A phenylalanine on a β-strand marks the site addressed here on the target, pyridoxamine 5'-phosphate oxidase. Around it lie arginines, an aspartate and a histidine, along with a helical stretch bearing leucine, glutamate and tyrosine. The binder is a 90-residue minibinder. All structures and outcomes below are computed from models of the interface, and none is measured.

Target sequence: MRGSDCLPYCERMAFDPSDVPAFVAFVRAEAQGVVATVSPSGAPEAALVGIAALDDGTLVFDTLVGSRKAENLRHDHRIAVVIGTDGAVSAQIDGFGTIVRGTLREEYGGAYNEQFPGSRALDPDFAVVVVRPAWVRVYDASATPARVTESRW

Starting binder sequence: DEFNPDEEYGQDTLVDFYHEFKVHAKLLINKAKANIEKLSEEKRKKLEELIEQYREIRKKVDNSGDFSLVDKEVLKSLAKIIRELEEILK

This is the structural model for those sequences.
């Protein structure tokens, strides 16, 4: 039965980018993505990170406070994210990344650690980054022809 | 660093506060919505007003395509929304 392999190898289902619960489920299932940030000289820089999602579609990741990602975000809040890098369905996100402090850091870093139980996002040498999506595009290569849908948030 | 409306800030710093205030307001809105059945009708009405005020600020600032419109008045308005959301949740 084709369903016997669903849990570890199920193809991620395409979803409507305006369907926030579906987006959240997709991100949580992928658990990681590529983030692109902008250097002080305007150069694009990309890195693979673990990504948590909250029920409202907010994304969270951690990074060392001295990392290039953190430095770039202190300079320029723009961020792009790609999730679903090894399947037929991928999500492309444009938005804004904020390094949060104080109570916000505790809330979002805690949520990240709940989704990644070995993580230490609240240790002093880590920054907690909150990504607010502004635009989401879903690319579905399993369709013939490939299907592209998008939504502004 | 906490926002102090009596201090002078460069534009980059104002924009940093703006993004953080947006995150904070959204978090509190989400908490209020998650507890909506516990809110009095007066608080539910106030929550709707605050959500609309938050959306109007975002529409003005974010949809212009640049953050040059962020100033102390925008930040004071968001700070007020945040304080009033905190009162709803008490």
């Amino acid at each position: 039965m084709r369903g016997s392999d669903c849990l570890p190898y199920c193809e991620r289902m395409a979803f409507d980018p305006s369907d926030v619960p579906a987006f959240v489920a997709f991100v949580r299932a992928e658990a990681q993505g590529v983030v692109a940030t902008v250097s002080p000289s305007g150069a694009p820089e990309a890195a693979l990170v673990g990504i948590a999602a909250l029920d409202d579609g907010t994304l969270v990741f951690d990074t060392l406070v001295g990392s290039r990602k953190a430095e770039n975000l202190r300079h320029d809040h723009r961020i792009a994210v790609v999730i679903g890098t090894d399947g037929a369905v991928s999500a492309q996100i444009d938005g804004f990344g904020t390094i949060v402090r104080g109570t916000l850091r505790e809330e979002y870093g805690g949520a990240y650690n709940e989704q990644f139980p070995g993580s230490r996002a609240l240790d002093p040498d880590f920054a907690v980054v909150v990504v607010r999506p502004a635009w989401v595009r879903v690319y579905d290569a399993s369709a013939t022809p490939a299907r592209v849908t998008e939504s502004r948030w | 660093d906490e926002f102090n409306p009596d201090e002078e800030y460069g534009q980059d710093t104002l924009v940093d506060f703006y993004h953080e205030f947006k995150v904070h307001a959204k978090l509190l809105i989400n908490k209020a919505k998650a507890n909506i059945e516990k809110l009095s009708e007066e608080k539910r009405k106030k929550l709707e007003e605050l959500i609309e005020q938050y959306r109007e600020i975002r529409k003005k600032v974010d949809n212009s395509g640049d953050f040059s419109l962020v100033d102390k008045e925008v930040l004071k308005s968001l700070a007020k929304i945040i304080r009033e959301l905190e009162e709803i949740l008490k």

The starting binder meets the site mainly through helix 1, from Asp16 to Lys31, while its loop residue Phe67 rests on the target's Phe96. Each round applies an edit to the parent, meaning the best design up to that point.

In round 1, scoring p.Arg58Tyr suggests much poorer binding to the target. The binder's Arg58, in helix 2, has no stable contact with the target, yet the tyrosine variant cannot be placed with confidence. The contacts do not explain the loss, and the parent is kept.

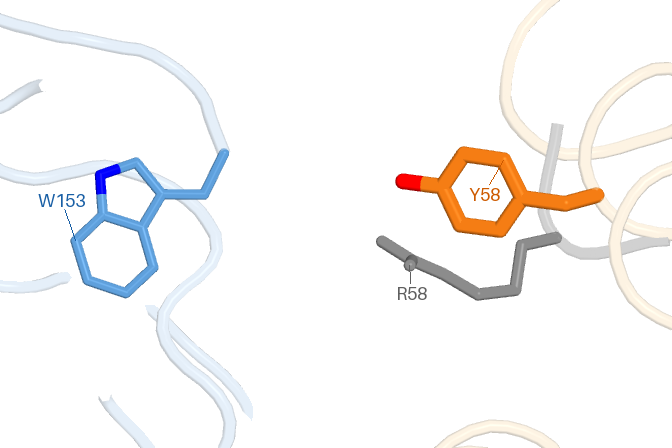
The p.Arg58Tyr edit with the target's Trp153, showing the old side chain in gray, the new one in orange and the target residue in blue. The close-ups each come from a single predicted structure, whose polar contacts are dashed; the description keeps to bonds found in a majority of the models.

In round 2, the p.His19Tyr variant seems, in the model, to bind far less strongly than the parent. The binder's His19, in helix 1, lies against the target's His77, Phe96 and Thr98, whereas tyrosine yields no reliable docking arrangement. Its longer, hydroxyl-tipped side chain may be hard to fit among these neighbors. Histidine stays.

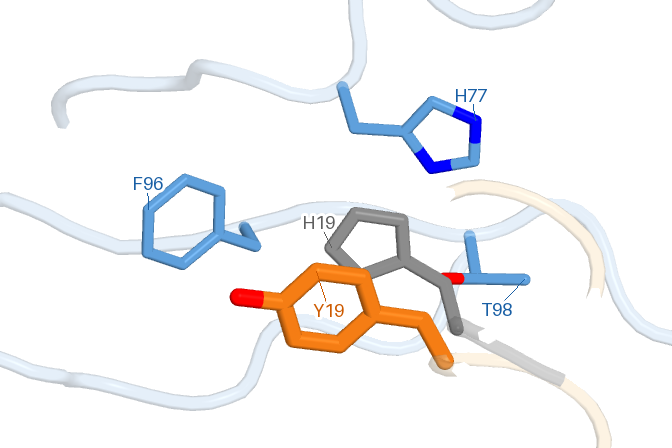
The p.His19Tyr edit with the target's His77, Phe96 and Thr98.

In round 3, the p.Phe67Val variant shows sharply reduced predicted binding. The parent's loop sets Phe67 against the target's Phe96, and with valine the position of the binder becomes uncertain. A short, branched side chain probably cannot replace the reach and broad face of an aromatic ring. The edit is dropped.

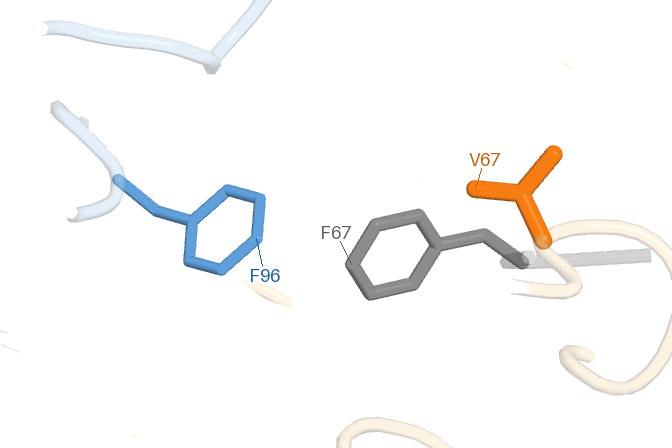
The p.Phe67Val variant laid onto the parent's pose, with the target's Phe96.

In round 4, by the model's reckoning, the p.Phe67Met variant is a much weaker binder than the parent. Methionine is hydrophobic and longer than valine, but it too gives no dependable pose. Together, the two variants suggest that the contact with the target's Phe96 needs the flat, rigid ring as well as nonpolar character. The binder retains Phe67.

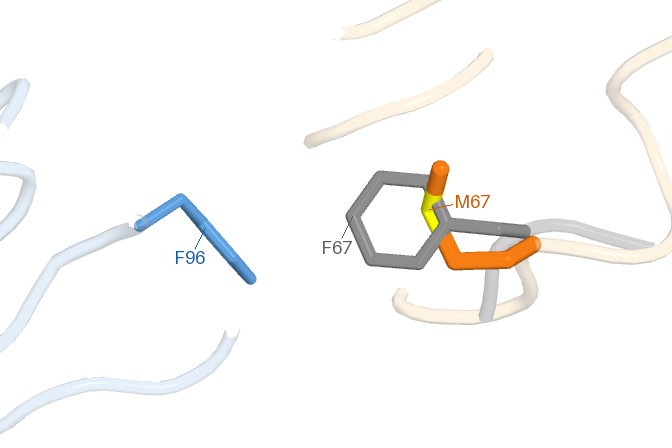
The p.Phe67Met variant laid onto the parent's pose, with the target's Phe96.

In round 5, benchmarked against the parent, the p.Asn30Ser variant ranks far higher for predicted binding. The binder's Asn30, in helix 1, hydrogen-bonds to Asp56 in a target loop. Serine keeps that bond and also nestles against Asp56, while the binder's Val23 gains contact with the target's Thr98. A hydroxyl suits a carboxylate partner, and the shorter side chain may let the helix sit closer. This variant becomes the parent.

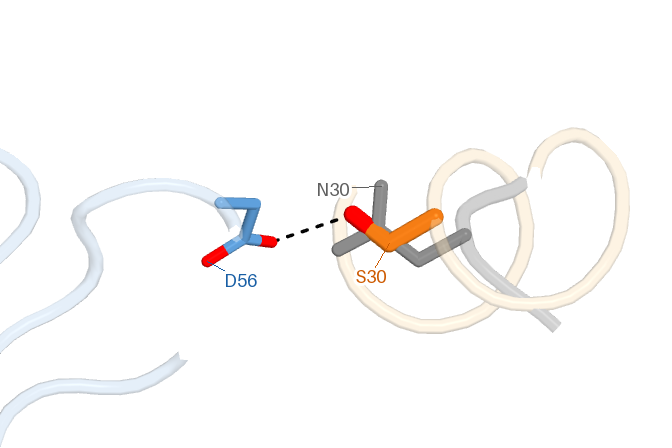
The p.Asn30Ser edit with the target's Asp56.

In round 6, scoring p.Asn63Phe points to much poorer binding. The binder's Asn63, in helix 2, has no persistent target partner at this stage. Phenylalanine reaches the target's Arg152, but the binder's Val23 loses touch with Thr98. The bulky ring may win its contact at the cost of how helix 1 is seated. The edit is not kept.

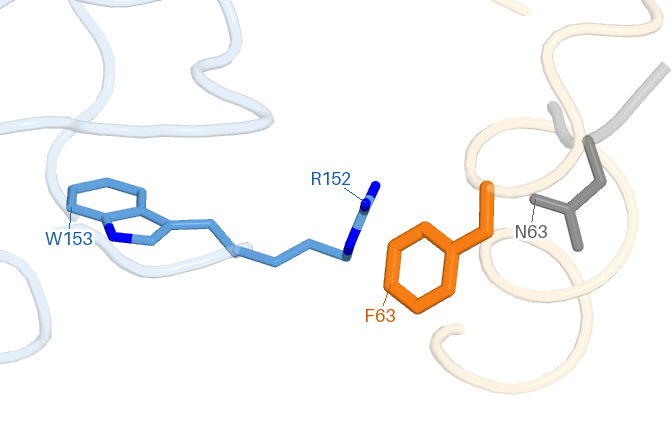
The p.Asn63Phe edit with the target's Arg152 and Trp153.

In round 7, the p.Lys26Gln variant appears in the model to bind more strongly than the parent. The binder's Lys26, in helix 1, lies against the target's Asp56 and Arg132, bringing its positive charge near that of the arginine. Glutamine still touches Arg132 and forms a hydrogen bond to Asp56, and the binder's Asp62 comes to rest on the target's Phe96. The neutral amide probably relieves repulsion while serving the nearby acid. The edit is carried forward.

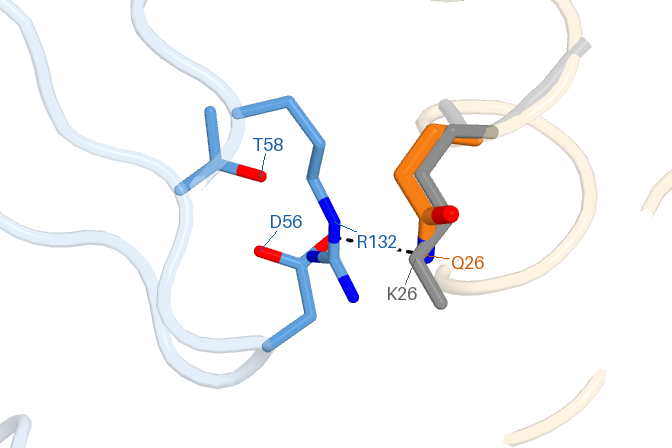
The p.Lys26Gln edit with the target's Asp56, Thr58 and Arg132.

In round 8, the p.Lys22Met variant shows improved predicted binding. The binder's Lys22, in helix 1, only grazes the target's Phe96, whereas methionine lies against Arg132. That arginine also gains a hydrogen bond with the binder's His19 and contact with Val23, while Gln26 shifts its packing from Arg132 to Asp56. The binder's Asp1 gives up its salt bridge and backbone hydrogen bond to the target's Arg101. Replacing another positive charge with a flexible, nonpolar chain plausibly helps the binder close around Arg132. This variant is the new parent.

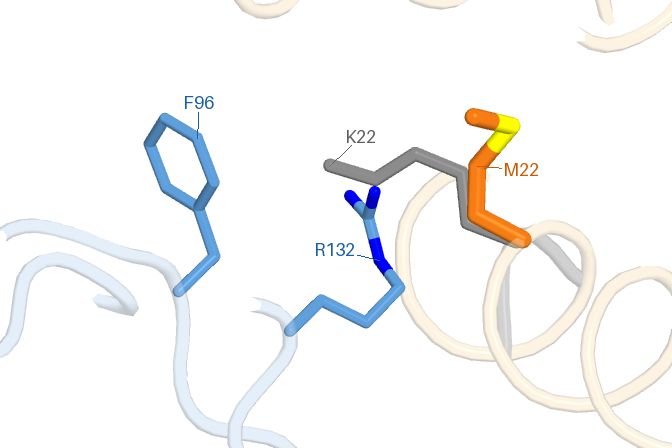
The p.Lys22Met edit with the target's Phe96 and Arg132.

In round 9, the model reckons the p.Lys31Leu variant about as good a binder as the parent. The binder's Lys31, in helix 1, forms a salt bridge with the target's Glu107. Leucine finds no lasting partner, and the binder's Val23 loses contact with the target's Leu104. The salt bridge seems to add little, as is common for ion pairs open to water. The parent is unchanged.

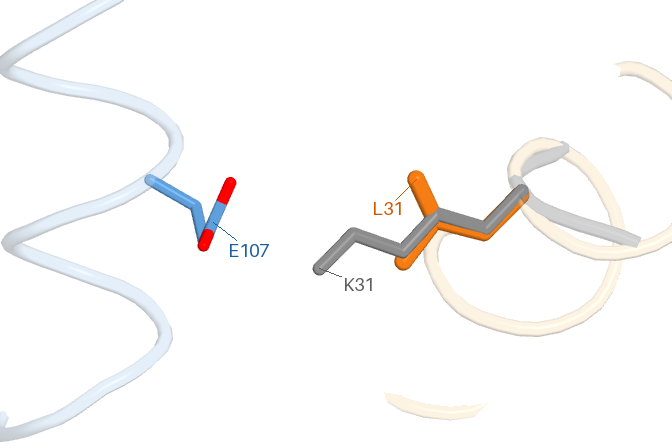
The p.Lys31Leu edit with the target's Glu107.

In round 10, set against the parent, the p.Glu20Ser variant ranks about equally for predicted binding. In the current parent, Glu20 of helix 1 pairs with the target's Arg101. Serine loses this salt bridge and merely brushes the target's Thr98 and Leu104, so this charge pair also appears dispensable. Glutamate stays.

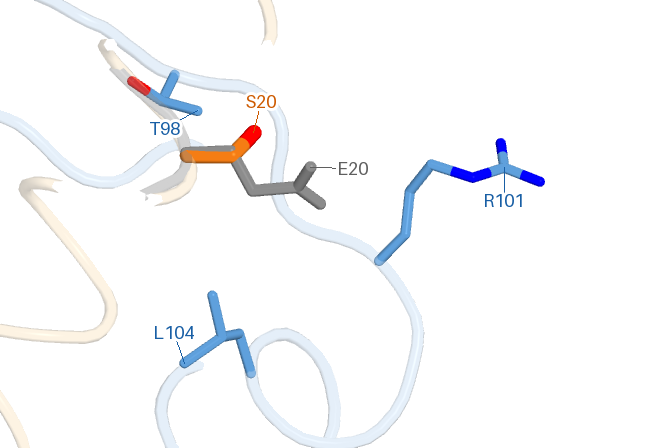
The p.Glu20Ser edit with the target's Thr98, Arg101 and Leu104.

In round 11, scoring p.Asp62Glu suggests essentially unchanged binding. The binder's Asp62, in helix 2, now both touches the target's Phe96 and forms a salt bridge with Arg132, and glutamate does the same. Elsewhere, the hydrogen bond from the binder's His19 to Arg132 disappears, as does a contact that the parent's Asn63 has acquired with the target's Arg152. Either acid apparently serves here, and the edit is not adopted.

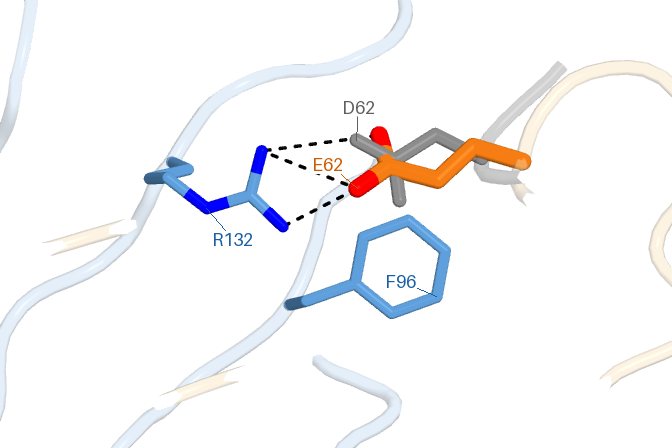
The p.Asp62Glu edit with the target's Phe96 and Arg132.

In round 12, the p.Glu20Met variant seems, as modelled, to bind about as strongly as the parent. Methionine exchanges the salt bridge to the target's Arg101 for packing against Thr98, Val100 and Leu104, while the binder's Val23 parts from Leu104. The gains and losses may cancel, although the similar result with serine suggests that this position simply matters little. The parent stands.

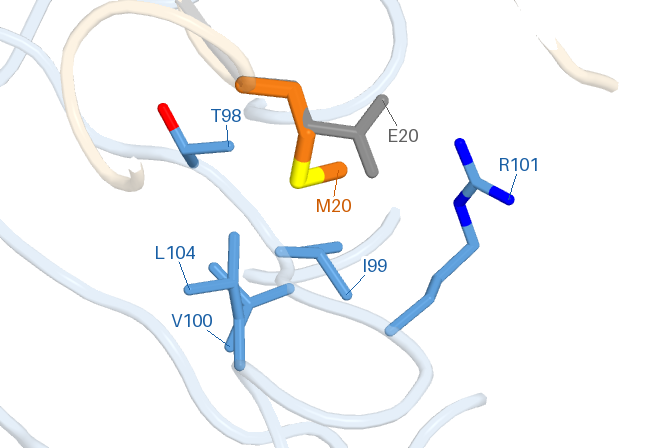
The p.Glu20Met edit with the target's Thr98, Ile99, Val100, Arg101 and Leu104.

In round 13, the p.Leu27Lys variant shows greatly reduced predicted binding. The binder's Leu27, in helix 1, rests on the target's Glu107 and Tyr108. Lysine trades this packing for a salt bridge to Glu107, and the binder shifts on the target. Its Asp16 loses a hydrogen bond to His77, and its His19 loses both the Phe96 contact and the Arg132 hydrogen bond. New polar links form, from the binder's Asp16, Gln26 and Arg55 to the target's Arg101, Thr58 and Arg152 backbone, respectively, but they do not compensate. Nonpolar packing against Tyr108 probably helps hold the helix in place. Leucine is retained.

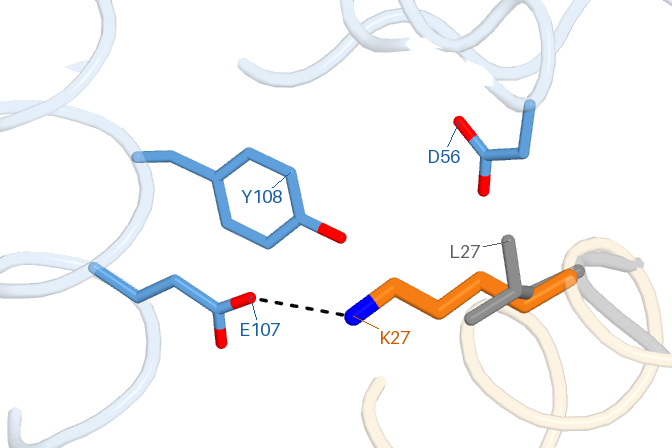
The p.Leu27Lys edit, with the parent laid onto the variant's pose, beside the target's Asp56, Glu107 and Tyr108.

In round 14, by the model's estimate, the p.His19Phe variant is as good a binder as the parent. Phenylalanine preserves the packing against the target's His77 and Phe96 but cannot hydrogen-bond to Arg132. The binder's Val23 and Asn63 also lose their respective contacts with the target's Leu104 and Arg152. Ring packing thus seems to matter more here than the hydrogen bond. The result points to the hydroxyl as the difficulty with tyrosine, although that edit was made on an earlier parent. Histidine remains.

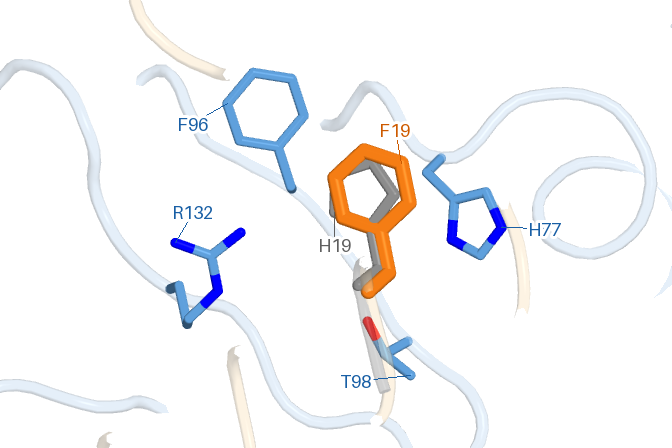
The p.His19Phe edit with the target's His77, Phe96, Thr98 and Arg132.

In round 15, compared with the parent, the p.Val23Thr variant ranks about level for predicted binding. The binder's Val23, in helix 1, sits among the target's Thr98, Leu104, Tyr108, Val130 and Arg132. Threonine keeps only Tyr108 and Val130, while the binder's Asp1 regains its salt bridge with the target's Arg101. Threonine's similar branched shape may preserve enough of the fit despite its polarity. The edit is not taken up.

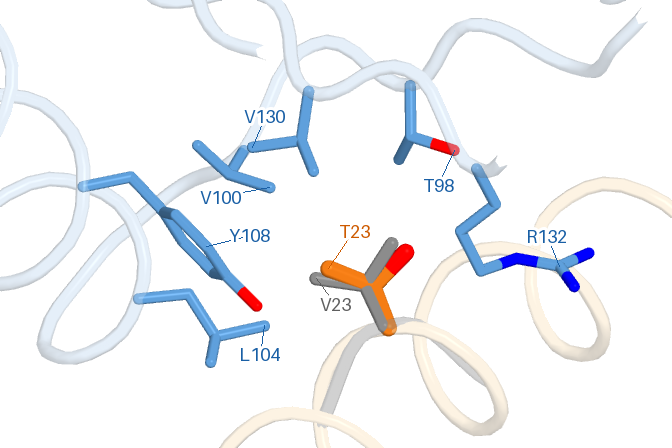
The p.Val23Thr edit with the target's Thr98, Val100, Leu104, Tyr108, Val130 and Arg132.

In round 16, scoring p.His24Glu indicates little change in binding. Histidine and glutamate at this helix 1 position both lean on the target's Leu104, so the contact seems to depend on neither a ring nor a particular charge. The parent is kept.

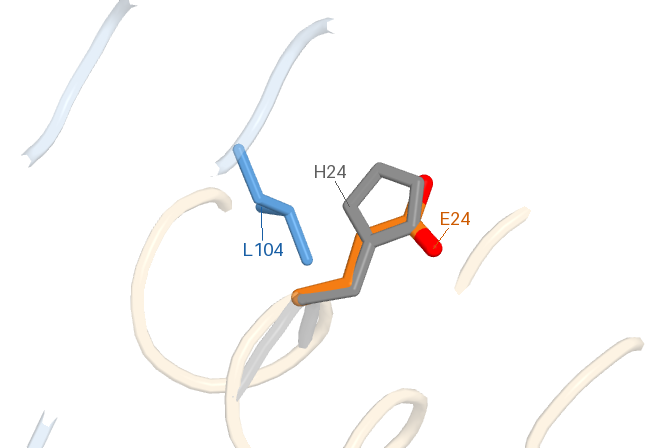
The p.His24Glu edit with the target's Leu104.

The best design overall is p.Lys22Met+p.Lys26Gln+p.Asn30Ser. It has a confidently modelled interface and ranks far above the starting binder for predicted binding.

Final binder sequence: DEFNPDEEYGQDTLVDFYHEFMVHAQLLISKAKANIEKLSEEKRKKLEELIEQYREIRKKVDNSGDFSLVDKEVLKSLAKIIRELEEILK

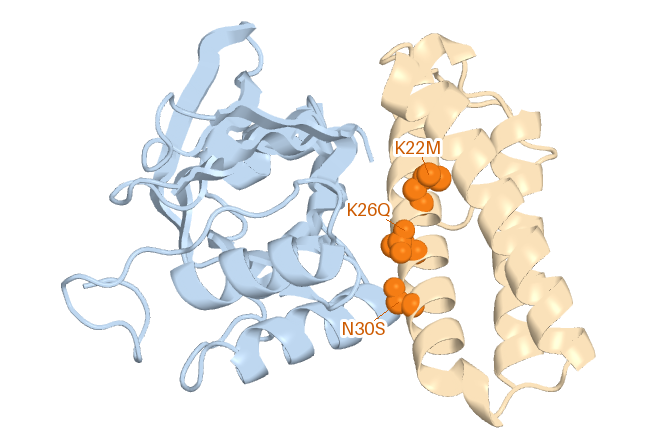
The whole final complex, with the target in pale blue, the binder in pale orange and the side chains that differ from the start as orange spheres.

For this target, the predictions favor uncharged side chains on the face of helix 1 that meets Asp56 and Arg132. In the binder, these are a small hydroxyl at position 30, an amide at 26 and a flexible nonpolar chain at 22. They also favor rings against the target's Phe96, with phenylalanine at binder position 67 and histidine or phenylalanine at 19, and a leucine at 27 against the target's Tyr108. Binder position 23 accepts valine or threonine, and either acid at 62 pairs with the target's Arg132. Positions 20, 24 and 31 tolerate the replacements tried, with no predicted gain.

The predictions disfavor lysine at binder positions 22 and 26, close to the target's Arg132, and at 27, where a salt bridge is a poor exchange for packing. They also argue against valine or methionine at 67, tyrosine at 19, and the large aromatic residues tried in helix 2, tyrosine at 58 and phenylalanine at 63.